A binder for this site must cover hydrophobic and aromatic side chains on a largely helical surface while accommodating the charges of both signs scattered among them. The target is a YbjN domain-containing protein from Eubacteriales, possibly a single domain of it.

Target sequence: MFNIDSSIFMSKLTKFGIHAVPDNRKMKDNVCSFFFPKLYDELPDLIMNCVCDGNTDSILFALSVPITRTADIQIIQKLCCNLNAIGAMHTKIQDNLFASTALIDLSTVNYSSDTEASTYAASAVLKILVEFERNYAAAYQYATTGNIDYLR

Starting minibinder, 94 residues: MEELLELILKEFKEKYNSDVDEKEVEEIAKKLYESDEKSGTIETERYIVSYDFEDNVLTLTLRSKKTGKLGVLIIFIKSDGSFSVPFSVYFRIR

Structure prediction before any mutation:
Amino acid sequence: MFNIDSSIFMSKLTKFGIHAVPDNRKMKDNVCSFFFPKLYDELPDLIMNCVCDGNTDSILFALSVPITRTADIQIIQKLCCNLNAIGAMHTKIQDNLFASTALIDLSTVNYSSDTEASTYAASAVLKILVEFERNYAAAYQYATTGNIDYLR
Amino acid sequence: MEELLELILKEFKEKYNSDVDEKEVEEIAKKLYESDEKSGTIETERYIVSYDFEDNVLTLTLRSKKTGKLGVLIIFIKSDGSFSVPFSVYFRIR
Repeated sequence: MFNIDSSIFMSKLTKFGIHAVPDNRKMKDNVCSFFFPKLYDELPDLIMNCVCDGNTDSILFALSVPITRTADIQIIQKLCCNLNAIGAMHTKIQDNLFASTALIDLSTVNYSSDTEASTYAASAVLKILVEFERNYAAAYQYATTGNIDYLR
Repeated sequence: MEELLELILKEFKEKYNSDVDEKEVEEIAKKLYESDEKSGTIETERYIVSYDFEDNVLTLTLRSKKTGKLGVLIIFIKSDGSFSVPFSVYFRIR
């Protein structure tokens, strides 16, 4: 069991150019939560957050956009299937949202300190954001705009 | 150094497949192994690799000059010189 140090985690994210804001409403023993405003100008409706849970040695990462009324639901369903076949995140339609989640299991790494774990957690966020850009961003742009040109 | 090269080469093959130059990857691994700096950038003909080593965590950001595609490799390097398994535990939640 380890405790993520919010100060170290945020400092390392800033070094990577990532702006994270603590969500103090969801802070409790060994749990800290963050949201990530304004990550992508092209996706202004993107909601992105993470919950670092020291009780389960995990980071639950979540992203979503609202699905525009002009998007073809059959295409959205196919995007979910295709992404779930190849990607690290589970993607689904929930309550008119195109949503992806990932659980980062930190228990498989032999940490020697909370500082080590906090630094690793920040690097794991960077890795998820790169994964999003490589594999997910186009699908998200289609879901929120209905513009099929994002998918070619 | 041989273990470091294996980890980096595996990531390059996963991220860049046919755009992998193994000699350039070996050059990158050698420069990382020999570096006295905690952070920096290594540039080869095909790649730009940024590294940051803090708190026993080595974070590599990989970029292909040809495609612009990024990759991230995280390596835990303990004080005794041993490596931890790379960050590999993205689960799909079912």

All structures and outcomes here are computed, with each change judged by how a model rates the predicted interface, and nothing is measured. Each variant is built on the incumbent, the best design so far, and compared with it. Swaps always refer to the binder.

## Variant 1: positions 54, 55 and 86

With E54L+D55P+P86G, predicted affinity falls sharply. In the start, binder Glu54 forms salt bridges with target Lys12 and Lys15, binder Asp55 hydrogen-bonds to target Thr119, and binder Pro86 grazes target Tyr120. Leucine and proline cannot supply those polar side-chain bonds, but the variant has no reliable modelled placement, so the cause is uncertain.

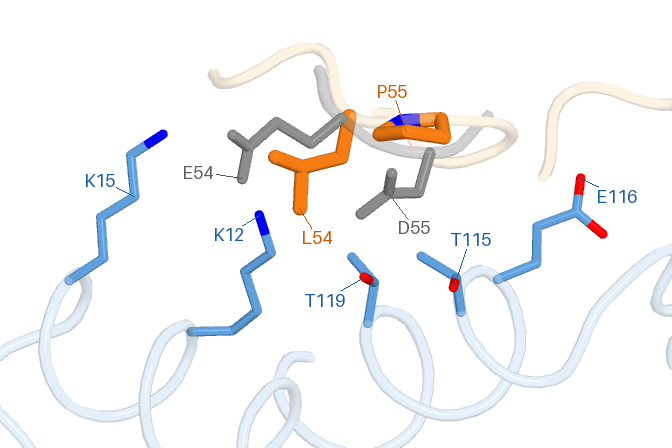
E54L and D55P, overlaid on the earlier pose near target Lys12, Lys15 and Thr119, with old side chains gray, new ones orange and target residues blue. These views use one predicted model apiece and draw its polar contacts as dashes; only those that persist from model to model count as bonds in the text.

## Variant 2: positions 50, 55 and 69

S50M+D55N+K69R leaves predicted binding essentially unchanged. Binder Asn55 rests against target Thr115 and Thr119 and keeps aspartate's hydrogen bond, which evidently needs no charge. Binder position 50 makes no lasting contact, while Arg69 sits near the like-charged target Arg134. The start remains the incumbent.

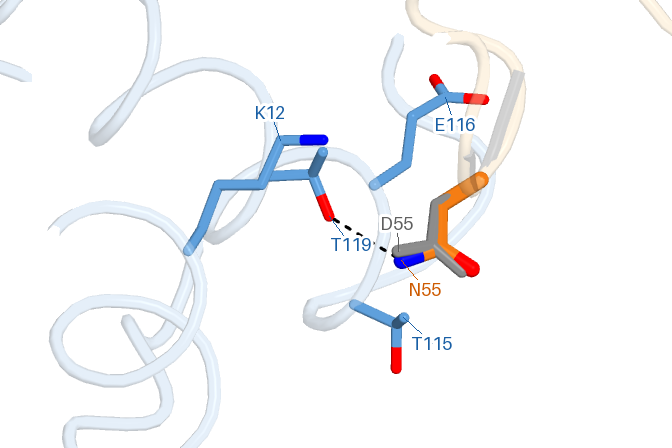
D55N beside target Thr115, Glu116 and Thr119.

## Variant 3: positions 55, 71 and 87

D55N+G71E+F87E is predicted to boost binding and becomes the incumbent. Where glycine only brushed target Val130, binder Glu71 forms a salt bridge with target Arg134. Binder Asn55 preserves the old contacts, and Glu87 lightly touches target Thr108 and Tyr120. The new charge pair is a plausible contributor, though these swaps are not separated.

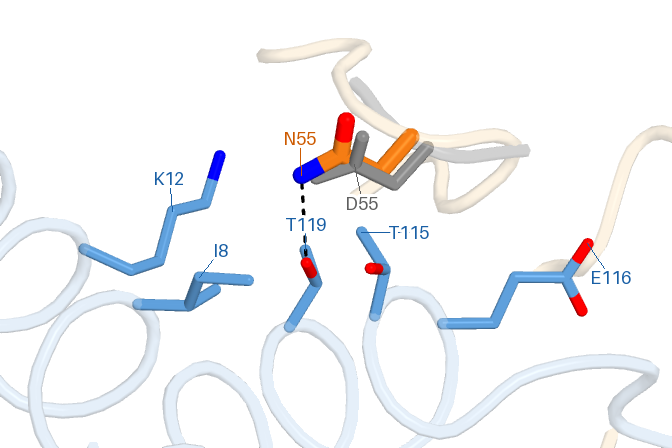
D55N with target Lys12, Thr115 and Thr119.

## Variant 4: position 76

F76L is predicted to be harmless but is not adopted. Binder Phe76 lies against target Val109, Tyr111 and Tyr120, whereas the smaller leucine only skims this patch. Two salt bridges elsewhere also lapse, while binder Ile74 regains contact with target Lys127. The aromatic ring appears dispensable.

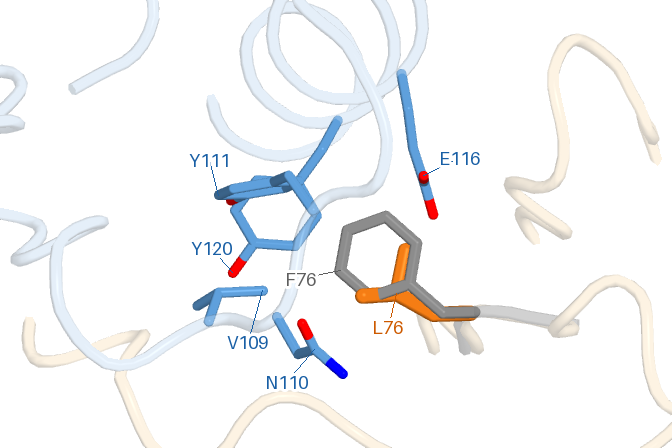
F76L among target Val109, Tyr111 and Tyr120.

## Variant 5: positions 15, 71 and 87

Predicted binding holds steady with K15M+E71N+E87G, and the incumbent stays. Binder Asn71 gives up the salt bridge to target Arg134, and Gly87 loses glutamate's faint contacts. Binder Met15 removes a positive charge near target Lys127. That relief may offset the lost bridge, or the bridge may simply matter little.

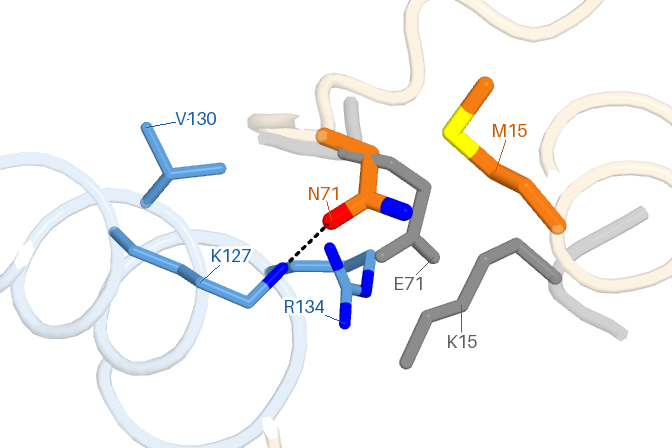
E71N and K15M, with target Lys127, Val130 and Arg134.

## Variant 6: position 70

Predicted affinity rises with L70K, which is carried forward. Binder Leu70 leaned on target Val130; lysine instead pairs with target Glu133, keeping the backbone hydrogen bond to target Arg134. Binder Ser88 also gains a hydrogen bond to target Tyr120. This lone swap suggests that a complementary charge serves better here than a hydrophobic contact.

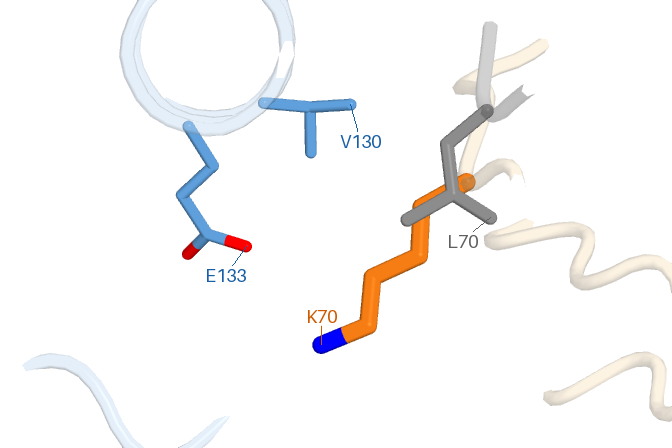
L70K next to target Val130 and Glu133.

## Variant 7: positions 71 and 88

E71K+S88M brings a large predicted loss. Lysine puts a positive charge where binder Glu71 paired with target Arg134, and methionine removes the hydroxyl of binder Ser88, which hydrogen-bonded to target Tyr120. Repulsion or crowding could be responsible, but the model finds no dependable arrangement to examine.

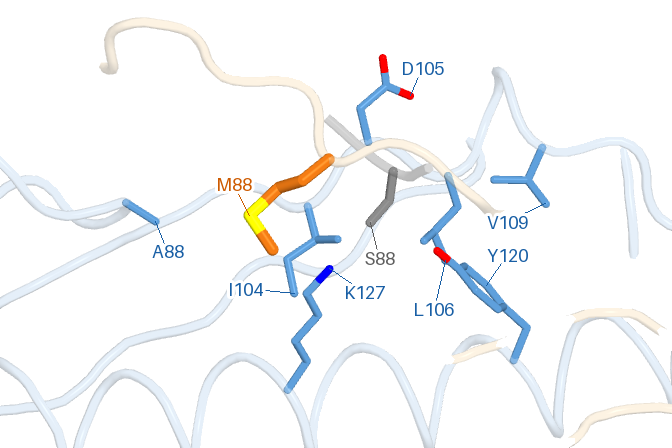
S88M superimposed on the earlier pose, near target Ile104, Val109 and Tyr120.

## Variant 8: positions 76 and 87

F76W+E87L is predicted to diminish binding. Binder Trp76 keeps phenylalanine's partners and adds target Glu116, but binder Lys78 loses its salt bridge to that residue. The backbone hydrogen bonds from binder positions 87 and 70 to target Thr108 and Arg134 also disappear. Some added packing apparently fails to repay these losses.

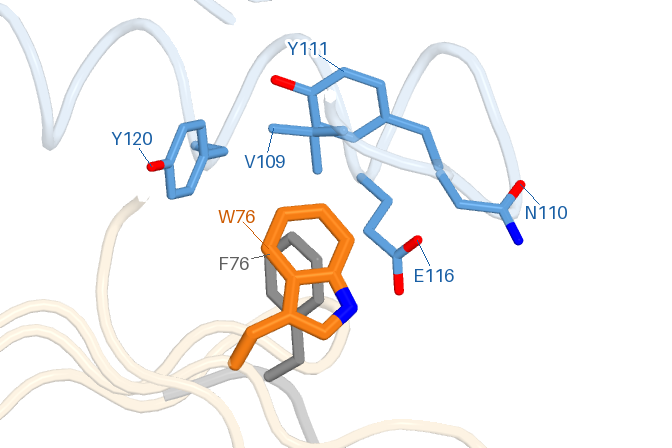
F76W amid target Val109, Tyr111, Glu116 and Tyr120.

## Variant 9: positions 69 and 91

Predicted binding is improved by K69R+F91K, and both swaps are kept. Binder Lys91 retains phenylalanine's packing and backbone pairing with target Leu103 while adding a salt bridge to target Asp105. Lysine's hydrocarbon stem and charged tip suit these two neighbours. Binder Arg69, like the lysine before it, touches target Arg134 and appeared in neutral variant 2, so position 91 is the likelier source.

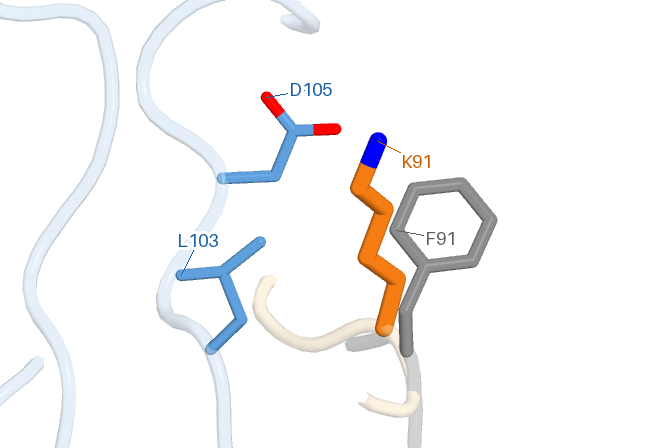
F91K alongside target Leu103 and Asp105.

## Variant 10: positions 71, 86 and 90

E71Y+P86V+Y90K is predicted to be very harmful. Binder Tyr90 nestled among target Ala88, Ile104, Lys127 and Ile128, mostly nonpolar surroundings that should suit lysine poorly. The other swaps remove binder Glu71's charge and the Pro86 ring that met target Tyr120. No trustworthy complex emerges, so blame cannot be apportioned.

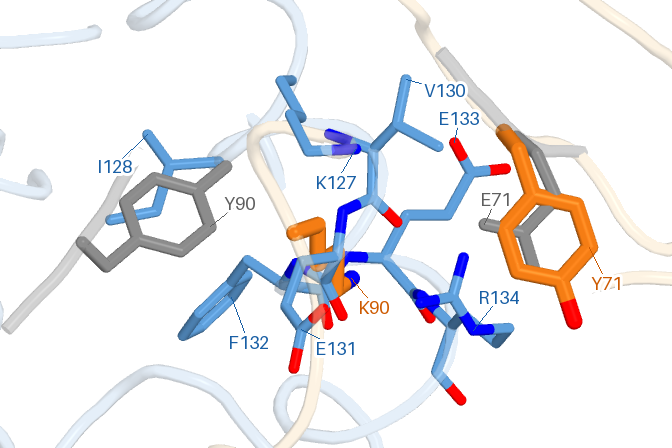
Y90K and E71Y, set on the earlier pose near target Lys127, Ile128 and Arg134.

## Variant 11: positions 78 and 86

With K78H+P86I, predicted binding is greatly reduced. Binder Lys78 reached both the backbone of target Asn110 and the carboxylate of target Glu116; the shorter, mostly neutral histidine holds neither. Binder Ile86 touches target Val109 and Tyr120, but binder Phe76 loses target Tyr111 and Tyr120. Either swap could be loosening this region.

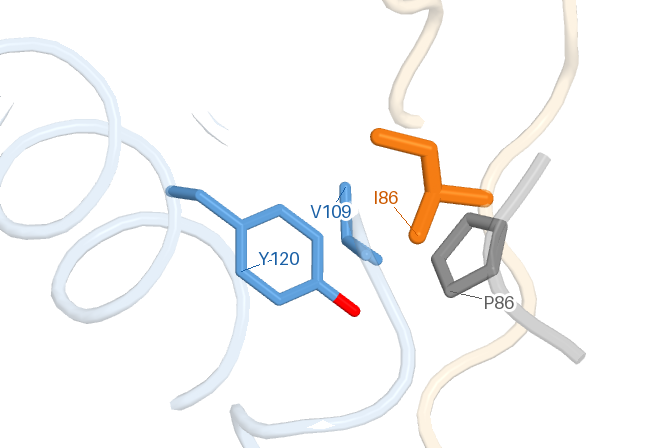
P86I facing target Val109 and Tyr120.

## Variant 12: positions 35, 51 and 83

S35T+Y51W+F83L gives a predicted gain and becomes the incumbent. None of these binder positions, in a loop and two strands, contacts the target consistently before or after. The contacts do not explain the result, though an effect on the binder's own fold is possible.

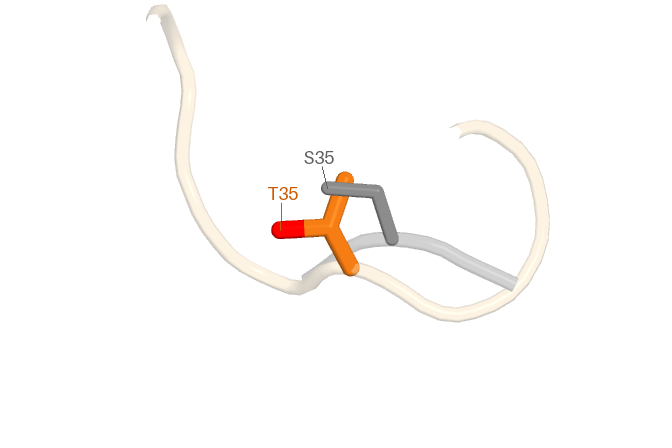
S35T, with no target residue close enough to be drawn.

## Variant 13: positions 55 and 71

Predicted affinity falls steeply with N55K+E71D. Binder Lys55 touches target Thr115 and Glu116 but abandons the hydrogen bond to target Thr119, and neighbouring Asn56 loses its own to target Glu116. Binder Asp71 seems too short to bridge to target Arg134. Since variant 5 tolerated losing that bridge, suspicion leans toward the disturbed loop.

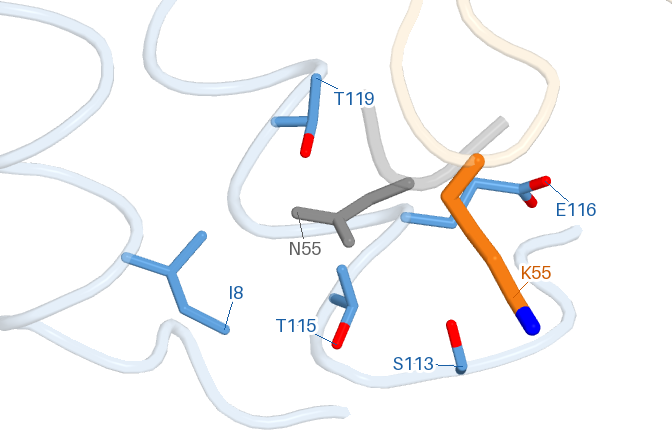
N55K near target Thr115, Glu116 and Thr119.

## Variant 14: position 57

V57Y is predicted to diminish binding severely. Binder Val57 fits against target Thr119 and Tyr120. Tyrosine keeps both and reaches target Glu116, but binder Glu54, Asn56 and Phe76 lose contacts with target Lys12, Glu116 and Val109, respectively. The bulky ring probably pushes its neighbours out of place.

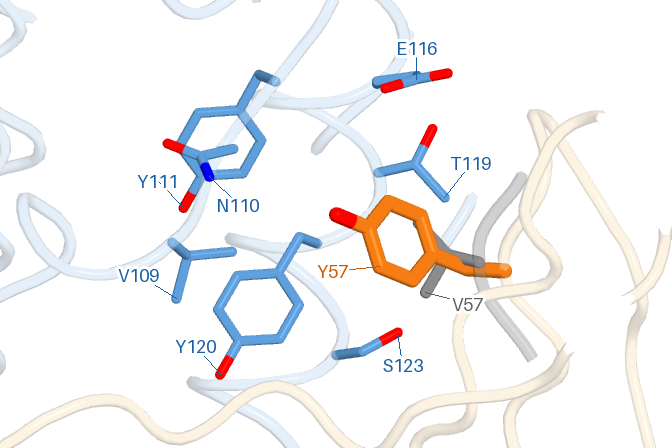
V57Y surrounded by target Glu116, Thr119 and Tyr120.

## Variant 15: positions 72 and 86

Predicted binding is reduced with V72I+P86V. Binder Ile72 keeps valine's contacts with target Leu126, Lys127 and Val130, and binder Val86 keeps proline's with target Val109 and Tyr120. Binder Lys70, however, trades its salt bridge with target Glu133 for contact with target Val130, which may explain the decline.

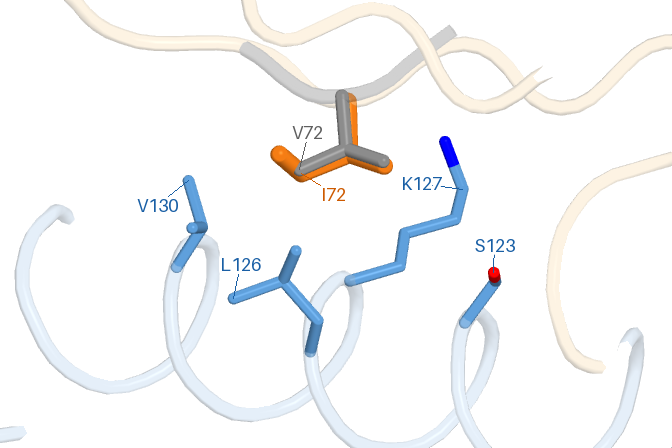
V72I against target Leu126, Lys127 and Val130.

## What the target asks of a binder

The best design is variant 12, carrying S35T+Y51W+D55N+K69R+L70K+G71E+F83L+F87E+F91K. Its modelled interface is confident, and its predicted binding is far better than the start's.

Final sequence: MEELLELILKEFKEKYNSDVDEKEVEEIAKKLYETDEKSGTIETERYIVSWDFENNVLTLTLRSKKTGRKEVLIIFIKSDGSLSVPESVYKRIR

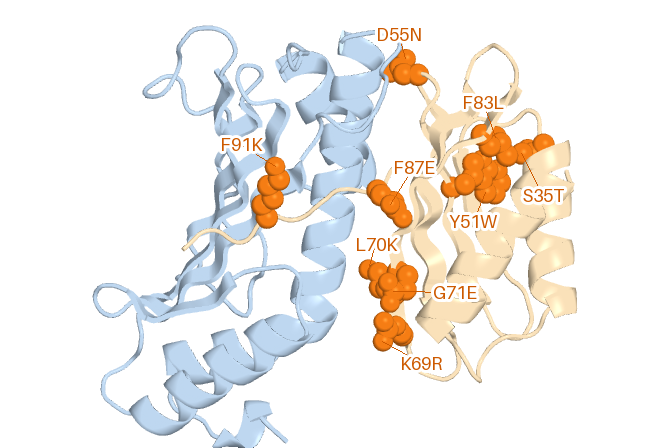
The final complex, with the target pale blue, the binder pale orange and side chains that differ from the start as orange spheres.

The predictions favor modest hydrophobic side chains along the target's helical face, supplied by binder Val57, Val72 and Ile74. Binder position 76 accepts phenylalanine or leucine, and Tyr90 covers target Ile104 and Ile128. Small polar residues add hydrogen bonds: binder Asn55 to target Thr119, Asn56 to target Glu116, and Thr59 to target Ser123.

Around this core, they favor long, complementary charges. Binder Lys70 opposite target Glu133 has the clearest support. Binder Glu54, Glu71, Lys78 and Lys91 pair with target Lys12 and Lys15, Arg134, Glu116 and Asp105, respectively, though their individual worth is unresolved.

The clearest thing to avoid is a bulky ring at binder position 57. Lysine at 55, 71 or 90, histidine at 78 and every replacement of Pro86 also accompany predicted losses, although always alongside other swaps.